# Shaping a minibinder against Cmr5

The binder covers a mostly helical surface of Cmr5, a CRISPR type III-B/RAMP module-associated protein from Marseilleviridae. Aromatic and aliphatic side chains run across this surface, with polar and charged ones among and around them.

Target sequence: MEKSIENIQKIREVLSERTKNYEKDVSQKERQKIFEYGIALNVCQKFLKEEKVKEAVYALMKYNVSLENLCSVVEAKNRELIRIAYREFFLWAKTQNIFD

Starting binder, 86 residues: SLLDEFEKALKAGDLKRALKIVRKLIKIAKKKGEKYAQKVARRIMNAVVGLEDIDYMVRFAKLLFQVVKKSPIMFRAQFREIYFNN

This is the structural model for those sequences.
Amino acid sequence: MEKSIENIQKIREVLSERTKNYEKDVSQKERQKIFEYGIALNVCQKFLKEEKVKEAVYALMKYNVSLENLCSVVEAKNRELIRIAYREFFLWAKTQNIFD
Amino acid sequence: SLLDEFEKALKAGDLKRALKIVRKLIKIAKKKGEKYAQKVARRIMNAVVGLEDIDYMVRFAKLLFQVVKKSPIMFRAQFREIYFNN
């Protein structure tokens, strides 16, 4: 559980950094995605802290927070960190028997 | 005020009414100055950040973005403060 929360926090921090650069190379469509994914990741982490793993994963799915979509809105230098954190989180989530 | 009515509807769990009020608030915020838009955005984001109904959360987020997208203060400061805990 603590590692899963840490992995979500890593993704949130990368997106938070992206909000600092919004007036440079961030289009209106990218801003919308960052806004929606930021909300989804916040909801996901809150559910994880409440040990509601199914609800946490569904928050990401409802907002279309996929690996491809996350990578599309972050800078290239941060994409490997996103891949590791995302994959570790979902590998862990699969062990939680929440997919029916 | 509409903001008070929104917060009351949300606390009562009347999400359909809360959504109708948010639509009105966003329409007004688009016409009024930046100061009113900042007030509306902050109060709506603070009220809905704890919402557990994911479908309604998505609907609120889409409406909020219509106002937030235009402002560095609302996007970089208010949104980051409320949703990223920085």
């Amino acid at each position: 559980m603590e590692k899963s929360i840490e992995n979500i926090q890593k993704i949130r921090e990368v997106l938070s950094e992206r909000t600092k650069n919004y007036e440079k190379d961030v289009s209106q469509k990218e801003r919308q995605k960052i806004f929606e994914y930021g909300i989804a990741l916040n909801v996901c982490q809150k559910f994880l802290k409440e040990e509601k793993v199914k609800e946490a994963v569904y928050a990401l799915m409802k907002y279309n927070v996929s690996l491809e979509n996350l990578c599309s809105v972050v800078e290239a230098k941060n994409r490997e960190l996103i891949r590791i954190a995302y994959r570790e989180f979902f590998l862990w989530a699969k062990t939680q028997n929440i997919f029916d | 005020s509409l903001l008070d009515e929104f917060e009351k509807a949300l606390k009562a769990g009347d999400l359909k009414r809360a959504l109708k009020i948010v639509r009105k608030l966003i329409k007004i915020a688009k016409k009024k100055g930046e100061k009113y838009a900042q007030k509306v955005a902050r109060r709506i984001m603070n009220a809905v950040v704890g919402l557990e109904d994911i479908d309604y959360m998505v609907r609120f987020a889409k409406l909020l973005f219509q106002v937030v997208k235009k402002s560095p203060i609302m996007f970089r400061a208010q949104f980051r403060e409320i949703y990223f805990n920085n």

All structures and binding effects here are computed, and none has been tested by experiment. Each trial makes one or more swaps in the binder and is compared with the reference, the best design so far. Swaps carry forward only where a new reference is declared.

## Around target Phe35 and Tyr63

Trial 1. Binder Val58 lies against target Tyr63 and hydrogen-bonds to it through the backbone. Binder Pro72 and, faintly, Ser71 meet target Tyr22, while binder Phe84 covers target Arg12, Leu15, Ser16 and Gly38. How does p.Val58Asp + p.Ser71Phe + p.Pro72Val + p.Phe84Asp change affinity?

Prediction: Probably lowers it. The variant cannot be placed reliably on the target. Burying two carboxylates where hydrophobic side chains sat may be costly, though no swap is tested alone.

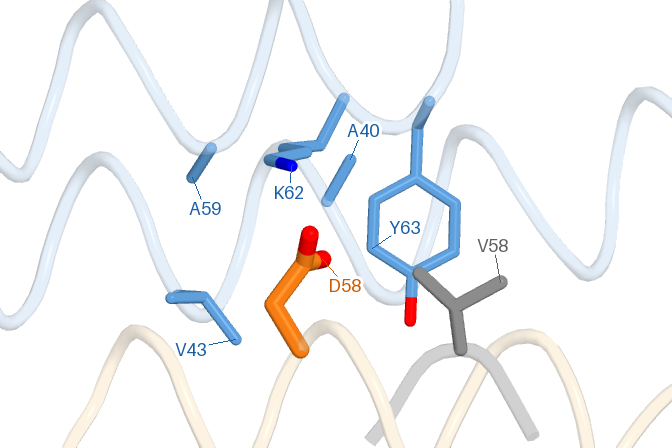
Binder p.Val58Asp, laid onto the earlier pose, with the old side chain gray, the new one orange, and target residues including Lys62 and Tyr63 blue. Only one of the repeated predictions is pictured each time, with dashes for its possible hydrogen bonds; some don't hold up in repeat predictions, and the text doesn't count them.

Trial 2. Binder Val48 and Asn86 have no steady partners. Binder Phe65 meets target Arg31, Gln32 and Phe35, and binder Phe75 meets target Thr19, Tyr22, Arg31, Ile34 and Phe35. Is p.Val48Ile + p.Phe65Tyr + p.Phe75Tyr + p.Asn86Gln a better, worse or equivalent binder?

Prediction: A far better binder, and the new reference. Binder Tyr65 and Tyr75 hydrogen-bond to target Gln28 and Thr19 respectively, and binder Ile48 reaches target Ile39. Tyrosine plausibly suits these mixed surroundings by keeping the ring and adding a hydroxyl, but the gain belongs to the whole set.

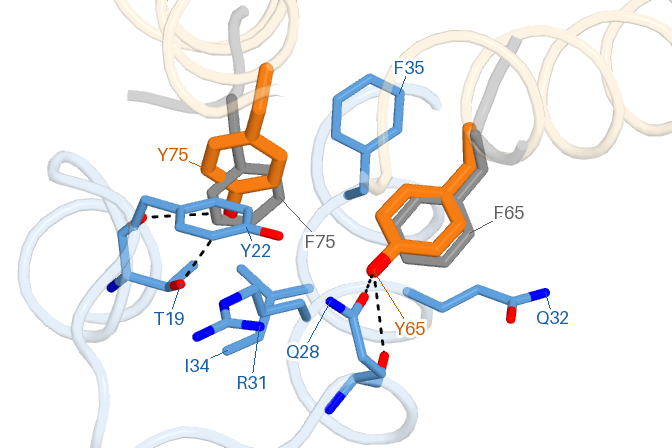
Binder p.Phe75Tyr + p.Phe65Tyr with target Thr19, Gln28, Arg31 and Phe35.

Trial 3. Binder Glu52, in a loop, grazes target Phe47, and binder Ala61, in helix 4, sits against target Ile39 and Tyr63. With p.Glu52Arg + p.Ala61Ile, would the complex be more or less stable?

Prediction: Much less stable. No dependable binding arrangement emerges. Isoleucine may crowd a snug site, or the charge reversal may be responsible.

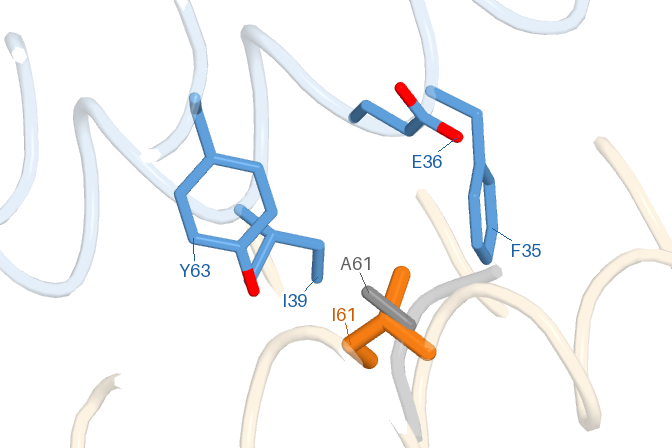
Binder p.Ala61Ile with target Phe35, Glu36, Ile39 and Tyr63.

Trial 4. Binder Val68, in helix 4, rests on target Phe35. What's the verdict on p.Val68Arg?

Prediction: Strongly unfavourable, with weaker binding. The binder's position becomes uncertain. A long, charged side chain probably fits poorly where a compact hydrophobic one met the ring.

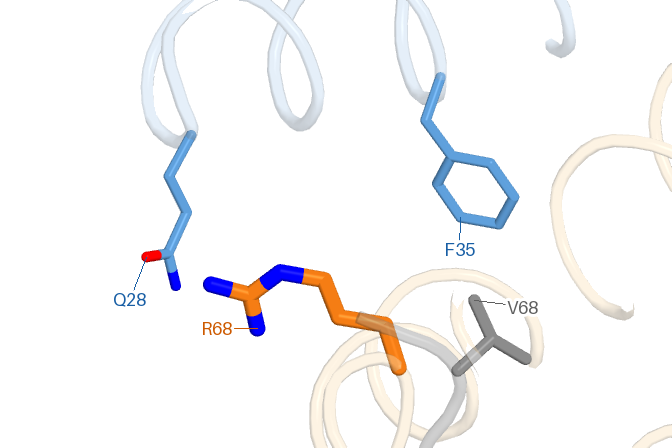
Binder p.Val68Arg with target Gln28 and Phe35.

## The flanks of the interface

Trial 5. Binder Val49, in helix 3, makes a backbone hydrogen bond to target Lys46. Binder Phe79, in helix 5, covers target Ser16, Thr19 and Lys20. Does p.Val49Leu + p.Phe79Ile make a better binder?

Prediction: Yes, by a wide margin, and it becomes the reference. Binder Leu49 keeps the bond and reaches target Asn42, while binder Ile79 touches only target Thr19. Binder Met45 also settles onto target Phe35 and Ile39. Together the swaps may let the helices seat more closely.

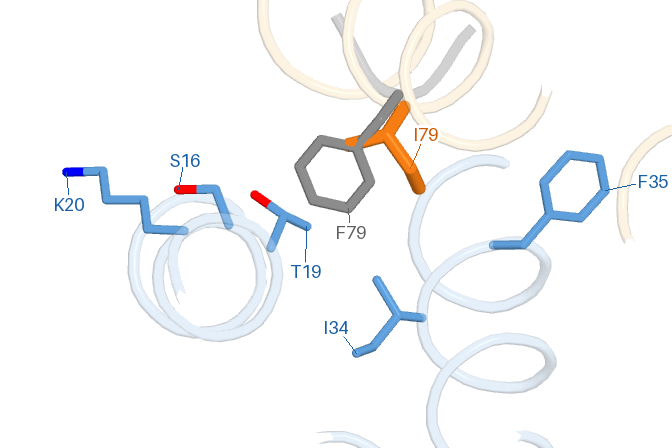
Binder p.Phe79Ile with target Ser16, Thr19 and Lys20.

Trial 6. Binder Leu49 meets target Asn42 and Lys46, binder Ile54 nestles among target Phe47, Glu55, Tyr58, Ala59 and Lys62, and binder Pro72 grazes target Glu23. Binder Tyr83 fills a groove formed by target Arg12, Leu15, Ser16, Thr19, Ile34 and Gly38, hydrogen-bonding to the backbone of the last two. How does p.Leu49Tyr + p.Ile54Asn + p.Pro72Lys + p.Tyr83Asn change affinity?

Prediction: Probably lowers it sharply. Binder Tyr49 preserves the old contacts, but binder Asn54 meets only target Val43 and Phe47, and binder Asn83 only target Ser16. The small, polar asparagines likely leave both sites underfilled.

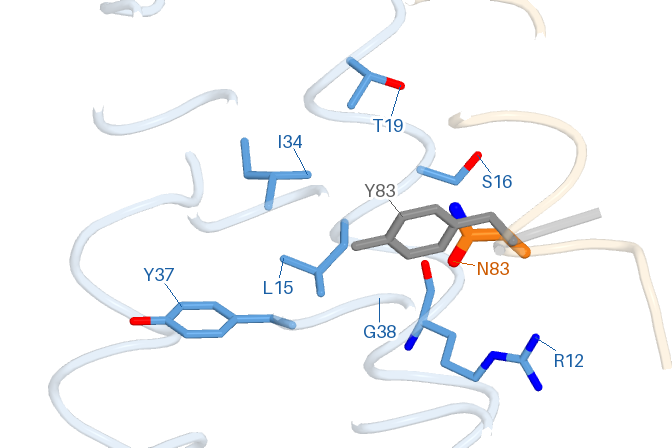
Binder p.Tyr83Asn with target Ser16, Ile34 and Gly38.

Trial 7. Binder Leu19 has no steady partner, binder Val58 touches target Lys62 and Tyr63, binder Arg76 grazes target Glu23, and binder Tyr83 occupies the groove. Is p.Leu19Ala + p.Val58Pro + p.Arg76Tyr + p.Tyr83Leu better, worse or equivalent?

Prediction: A far worse binder. Binder Leu83 lies against target Phe35, Gly38 and Ile39 without the tyrosine's hydrogen bonds, and binder Tyr76 meets target Tyr22. Binder Pro58 keeps its neighbours but may strain helix 4, so several causes are possible.

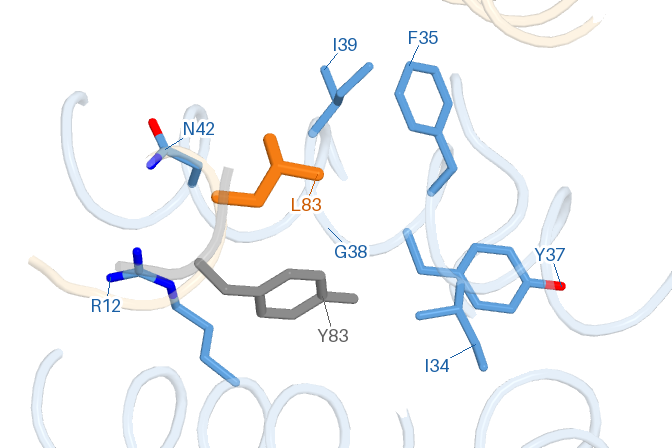
Binder p.Tyr83Leu with target Arg12, Phe35, Gly38 and Ile39.

## From target Glu36 to Tyr63

Trial 8. Binder Ile48, in helix 3, leans on target Ile39. With p.Ile48Val, would the complex be more or less stable?

Prediction: About equally stable. Valine reaches the same partner, so the extra carbon introduced in trial 2 seems dispensable in this background.

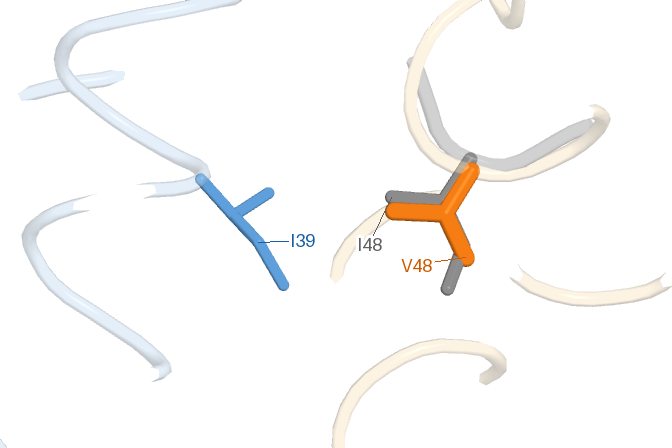
Binder p.Ile48Val with target Ile39.

Trial 9. Binder Lys62, in helix 4, forms a salt bridge with target Glu36. What's the verdict on p.Lys62Arg?

Prediction: Neutral, with binding essentially unchanged. Arginine only brushes the glutamate, suggesting that a close salt bridge adds little here, at least while the positive charge remains.

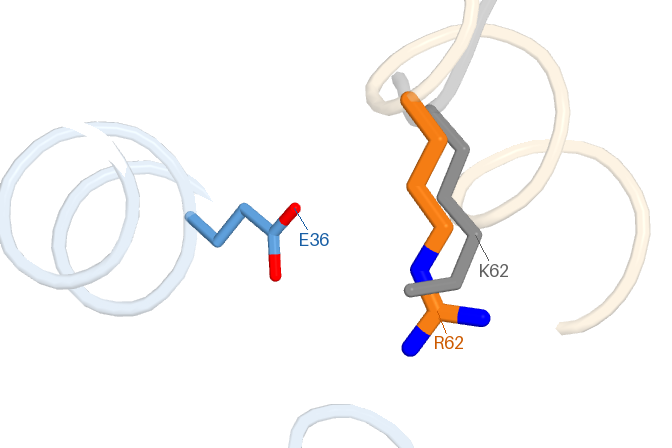
Binder p.Lys62Arg with target Glu36.

Trial 10. Binder Leu49 meets target Asn42 and Lys46, and binder Ile54 sits in its pocket by target Phe47. Binder Asp55 pairs with target Lys62, and binder Ile79 touches target Thr19. Does p.Leu49Phe + p.Ile54Phe + p.Asp55Ala + p.Ile79Trp improve the binder?

Prediction: No, it is much worse. Binder Phe54 keeps the same neighbours and binder Trp79 hydrogen-bonds to target Thr19. However, the salt bridge and the bond to target Lys46 disappear, and binder Met45 leaves target Phe35 and Ile39. The added rings may hold the surfaces apart.

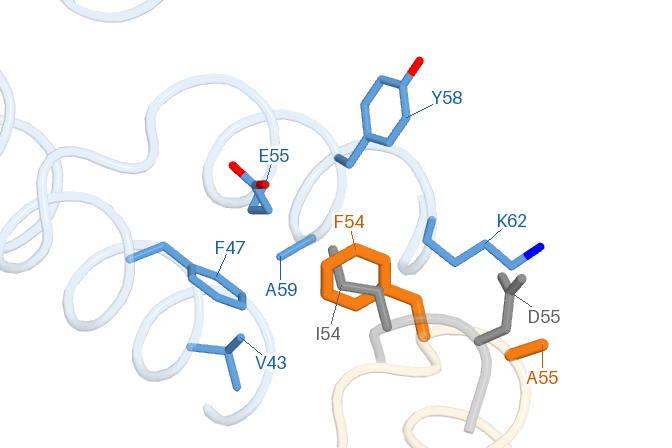
Binder p.Ile54Phe + p.Asp55Ala with target Phe47, Tyr58 and Lys62.

Trial 11. Binder Tyr56 and Met74 make no lasting target contact. Beside the groove-filling Tyr83, binder Ile82 covers target Phe35, Gly38 and Ile39, with backbone bonds to target Arg12 and Asn42. How does p.Tyr56Asp + p.Met74Ile + p.Ile82Met + p.Tyr83Leu change affinity?

Prediction: Probably lowers it greatly. Binder Met82 preserves the isoleucine's contacts, while binder Leu83 retains only target Leu15 and Ser16. Poorer filling of the groove is a likely cause, though the other swaps could disturb the binder's fold.

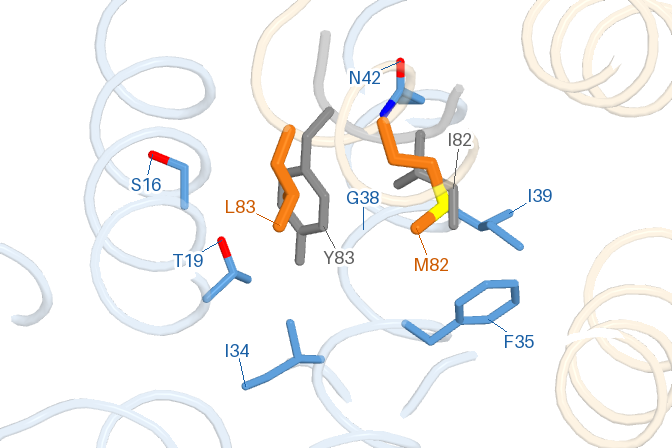
Binder p.Tyr83Leu + p.Ile82Met with target Ser16, Phe35, Gly38 and Asn42.

Trial 12. Binder Met57, in helix 4, touches target Ile39, Val43 and Tyr63, with a backbone bond to the last. Is p.Met57Phe better, worse or equivalent?

Prediction: A worse binder. Phenylalanine keeps those partners and adds target Ala59, so the contacts do not explain the decline. A rigid ring may adapt less well than flexible methionine.

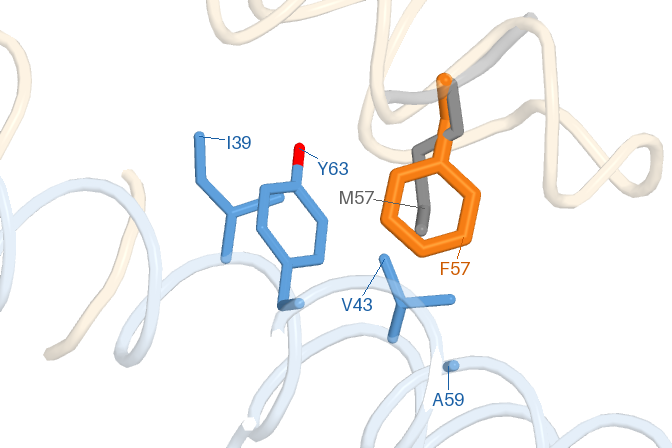
Binder p.Met57Phe with target Ile39, Val43, Ala59 and Tyr63.

## The groove beside target Gly38

Trial 13. Binder Tyr83 reaches across the groove to bond with the backbone of target Ile34 and Gly38. With p.Tyr83Met, would the complex be more or less stable?

Prediction: Far less stable. Methionine touches target Leu15, Ser16 and Gly38 and makes a backbone bond to target Arg12, but the tyrosine's hydrogen bonds are gone. This lone swap suggests that hydrophobic bulk cannot replace a ring tipped with a hydroxyl, consistent with the asparagine and leucine variants.

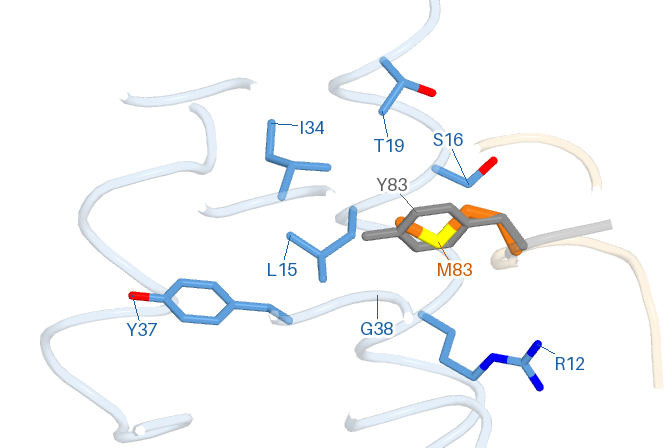
Binder p.Tyr83Met with target Leu15, Ser16, Ile34 and Gly38.

Trial 14. Next to binder Tyr83 in the groove, binder Phe84 rests on target Ser16. Does p.Tyr83Gly + p.Phe84His make a better binder?

Prediction: No, a far worse one. Binder Gly83 offers only a backbone bond to target Arg12, and binder His84 skims target Arg12 and Ser16. Glycine presumably empties the groove and may also loosen the helix.

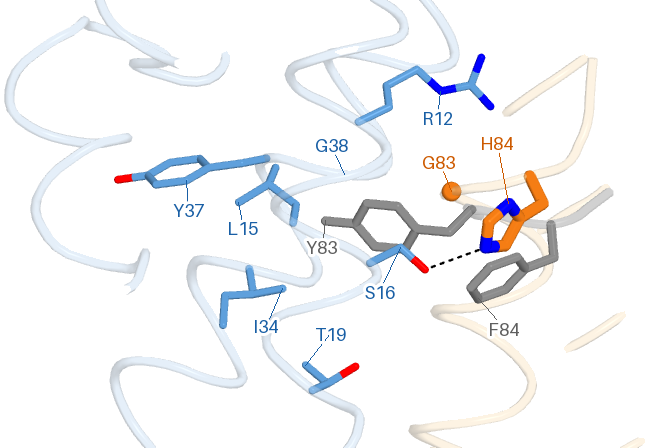
Binder p.Tyr83Gly + p.Phe84His with target Arg12, Ser16 and Gly38.

## The target Tyr63 patch and the rim

Trial 15. Binder Val58 lies against target Lys62 and Tyr63. How does p.Val58Phe change affinity?

Prediction: Probably leaves it unchanged. Phenylalanine keeps both partners and gains a backbone bond to target Tyr63, while binder Met57 loses its packing against that ring. The changes may offset each other.

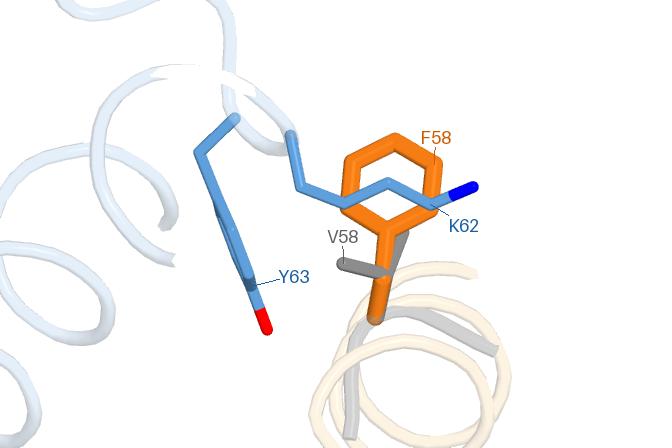
Binder p.Val58Phe with target Lys62 and Tyr63.

Trial 16. Binder Ala61 now touches only target Tyr63. Is p.Ala61Thr better, worse or equivalent?

Prediction: A better binder, which becomes the reference. Threonine hydrogen-bonds to target Tyr63 and extends the packing to target Phe35 and Ile39. Its methyl and hydroxyl seem suited to a tight hydrophobic site with a polar partner, which the larger isoleucine of trial 3 could not bond to.

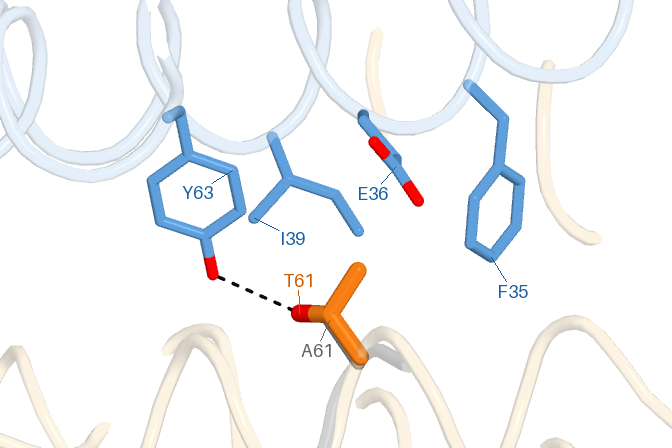
Binder p.Ala61Thr with target Phe35, Ile39 and Tyr63.

Trial 17. Binder Ile54 fills its pocket between target Phe47 and Lys62, and binder Met57 meets target Val43 and Tyr63. With p.Ile54Leu + p.Met57Phe, would the complex be more or less stable?

Prediction: Much less stable. Binder Leu54 retains only target Tyr58 and Ala59, and binder Phe57 lacks the backbone bond to target Tyr63. The drop exceeds that of p.Met57Phe alone, hinting that isoleucine's shape matters, although the reference has since changed.

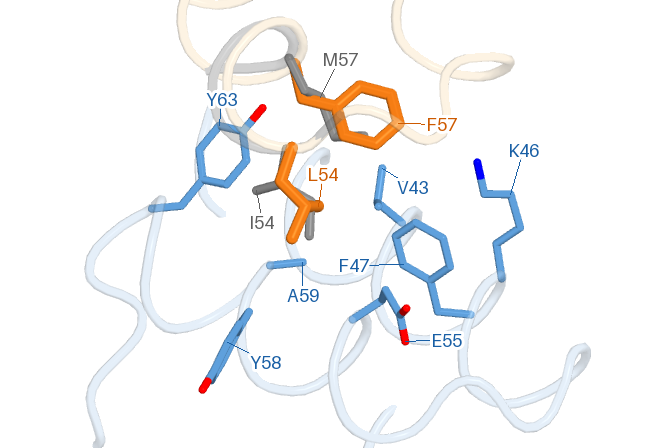
Binder p.Ile54Leu + p.Met57Phe with target Phe47, Tyr58, Ala59 and Tyr63.

Trial 18. Binder Leu51 grazes target Lys46 and Phe47, and binder Glu52 pairs with target Lys52 near target Glu50. Binder Pro72 and Tyr75 both touch target Tyr22, and the latter also meets target Arg31 and Phe35, bonding to the arginine's backbone. What's the verdict on p.Leu51Glu + p.Glu52Ala + p.Pro72Trp + p.Tyr75Phe?

Prediction: Unfavourable, with much weaker binding. The binder shifts, and none of the new residues holds a steady target contact. Lost polar anchors and tryptophan's bulk could each contribute.

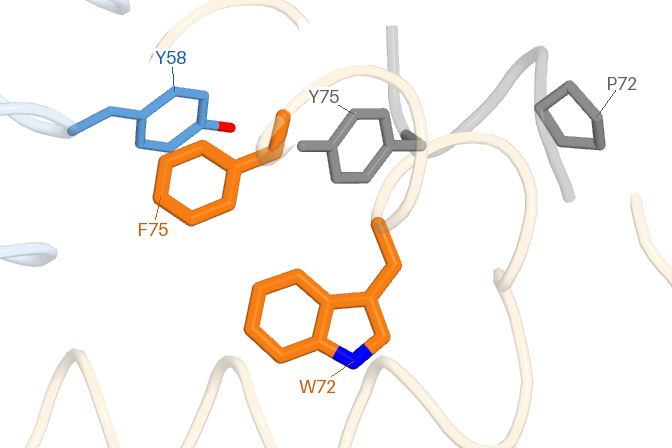
Binder p.Tyr75Phe + p.Pro72Trp with target Tyr58, the old binder laid onto the new pose.

Trial 19. Binder Met45 and Thr61 share target Phe35 and Ile39, with the threonine also bonded to target Tyr63. Binder Lys69 grazes target Gln28, and binder Arg76 pairs with target Glu23. Does p.Met45Phe + p.Thr61Trp + p.Lys69Leu + p.Arg76His improve the binder?

Prediction: No, it is far worse. Binder Phe45 disengages, and binder Trp61 keeps target Phe35 and Ile39 but loses Tyr63. Binder Leu69 and His76 meet target Gln32 and Tyr22 respectively, and the salt bridge is gone. Large rings probably fit the centre poorly, though none is tested alone here.

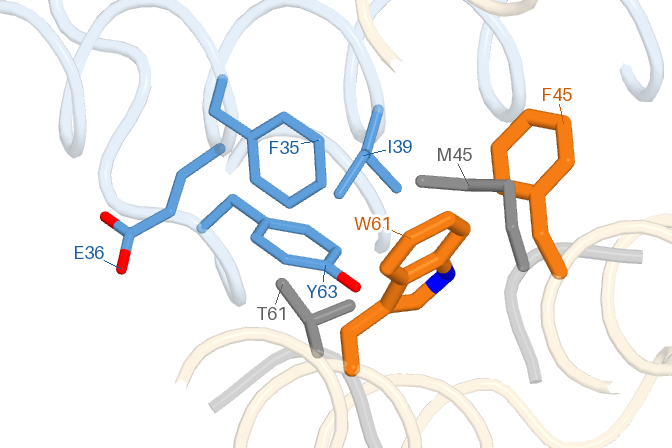
Binder p.Thr61Trp + p.Met45Phe with target Phe35, Ile39 and Tyr63.

## The whole interface

The best design comes from trial 16 and is predicted to bind far better than the start. It carries p.Val48Ile + p.Val49Leu + p.Ala61Thr + p.Phe65Tyr + p.Phe75Tyr + p.Phe79Ile + p.Asn86Gln.

Final sequence: SLLDEFEKALKAGDLKRALKIVRKLIKIAKKKGEKYAQKVARRIMNAILGLEDIDYMVRFTKLLYQVVKKSPIMYRAQIREIYFNQ

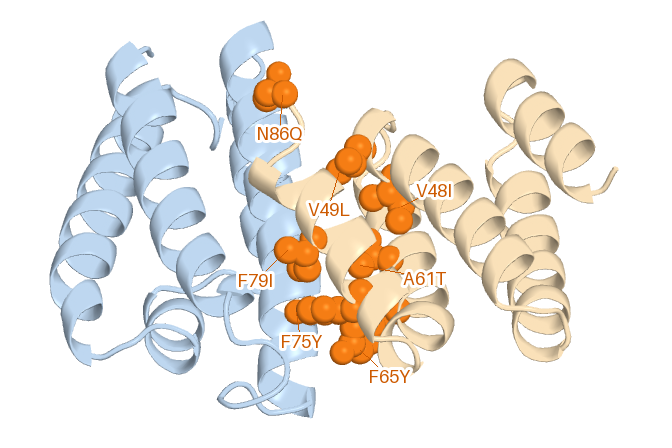
The final complex, with the target pale blue, the binder pale orange, and side chains that differ from the start as orange spheres.

The predictions favor a binder that covers target Phe35, Ile39 and Tyr63 with closely fitting side chains and anchors a tyrosine in the groove by target Gly38. Single swaps give the clearest evidence: binder Tyr83 for its ring and hydroxyl, small hydrogen-bonding Thr61, flexible Met57, and valine over arginine at position 68.

Combined swaps lend less direct support to binder Ile54 in the pocket by target Phe47, binder Asp55 opposite target Lys62, tyrosines at binder positions 65 and 75, and aliphatic residues at 49 and 79. There is some freedom at binder positions 48, 58 and 62, which accept valine, phenylalanine and arginine respectively.

The predictions disfavor replacing binder Tyr83, putting charges on hydrophobic contacts, and crowding binder positions 45, 54, 57 or 61 with aromatic rings.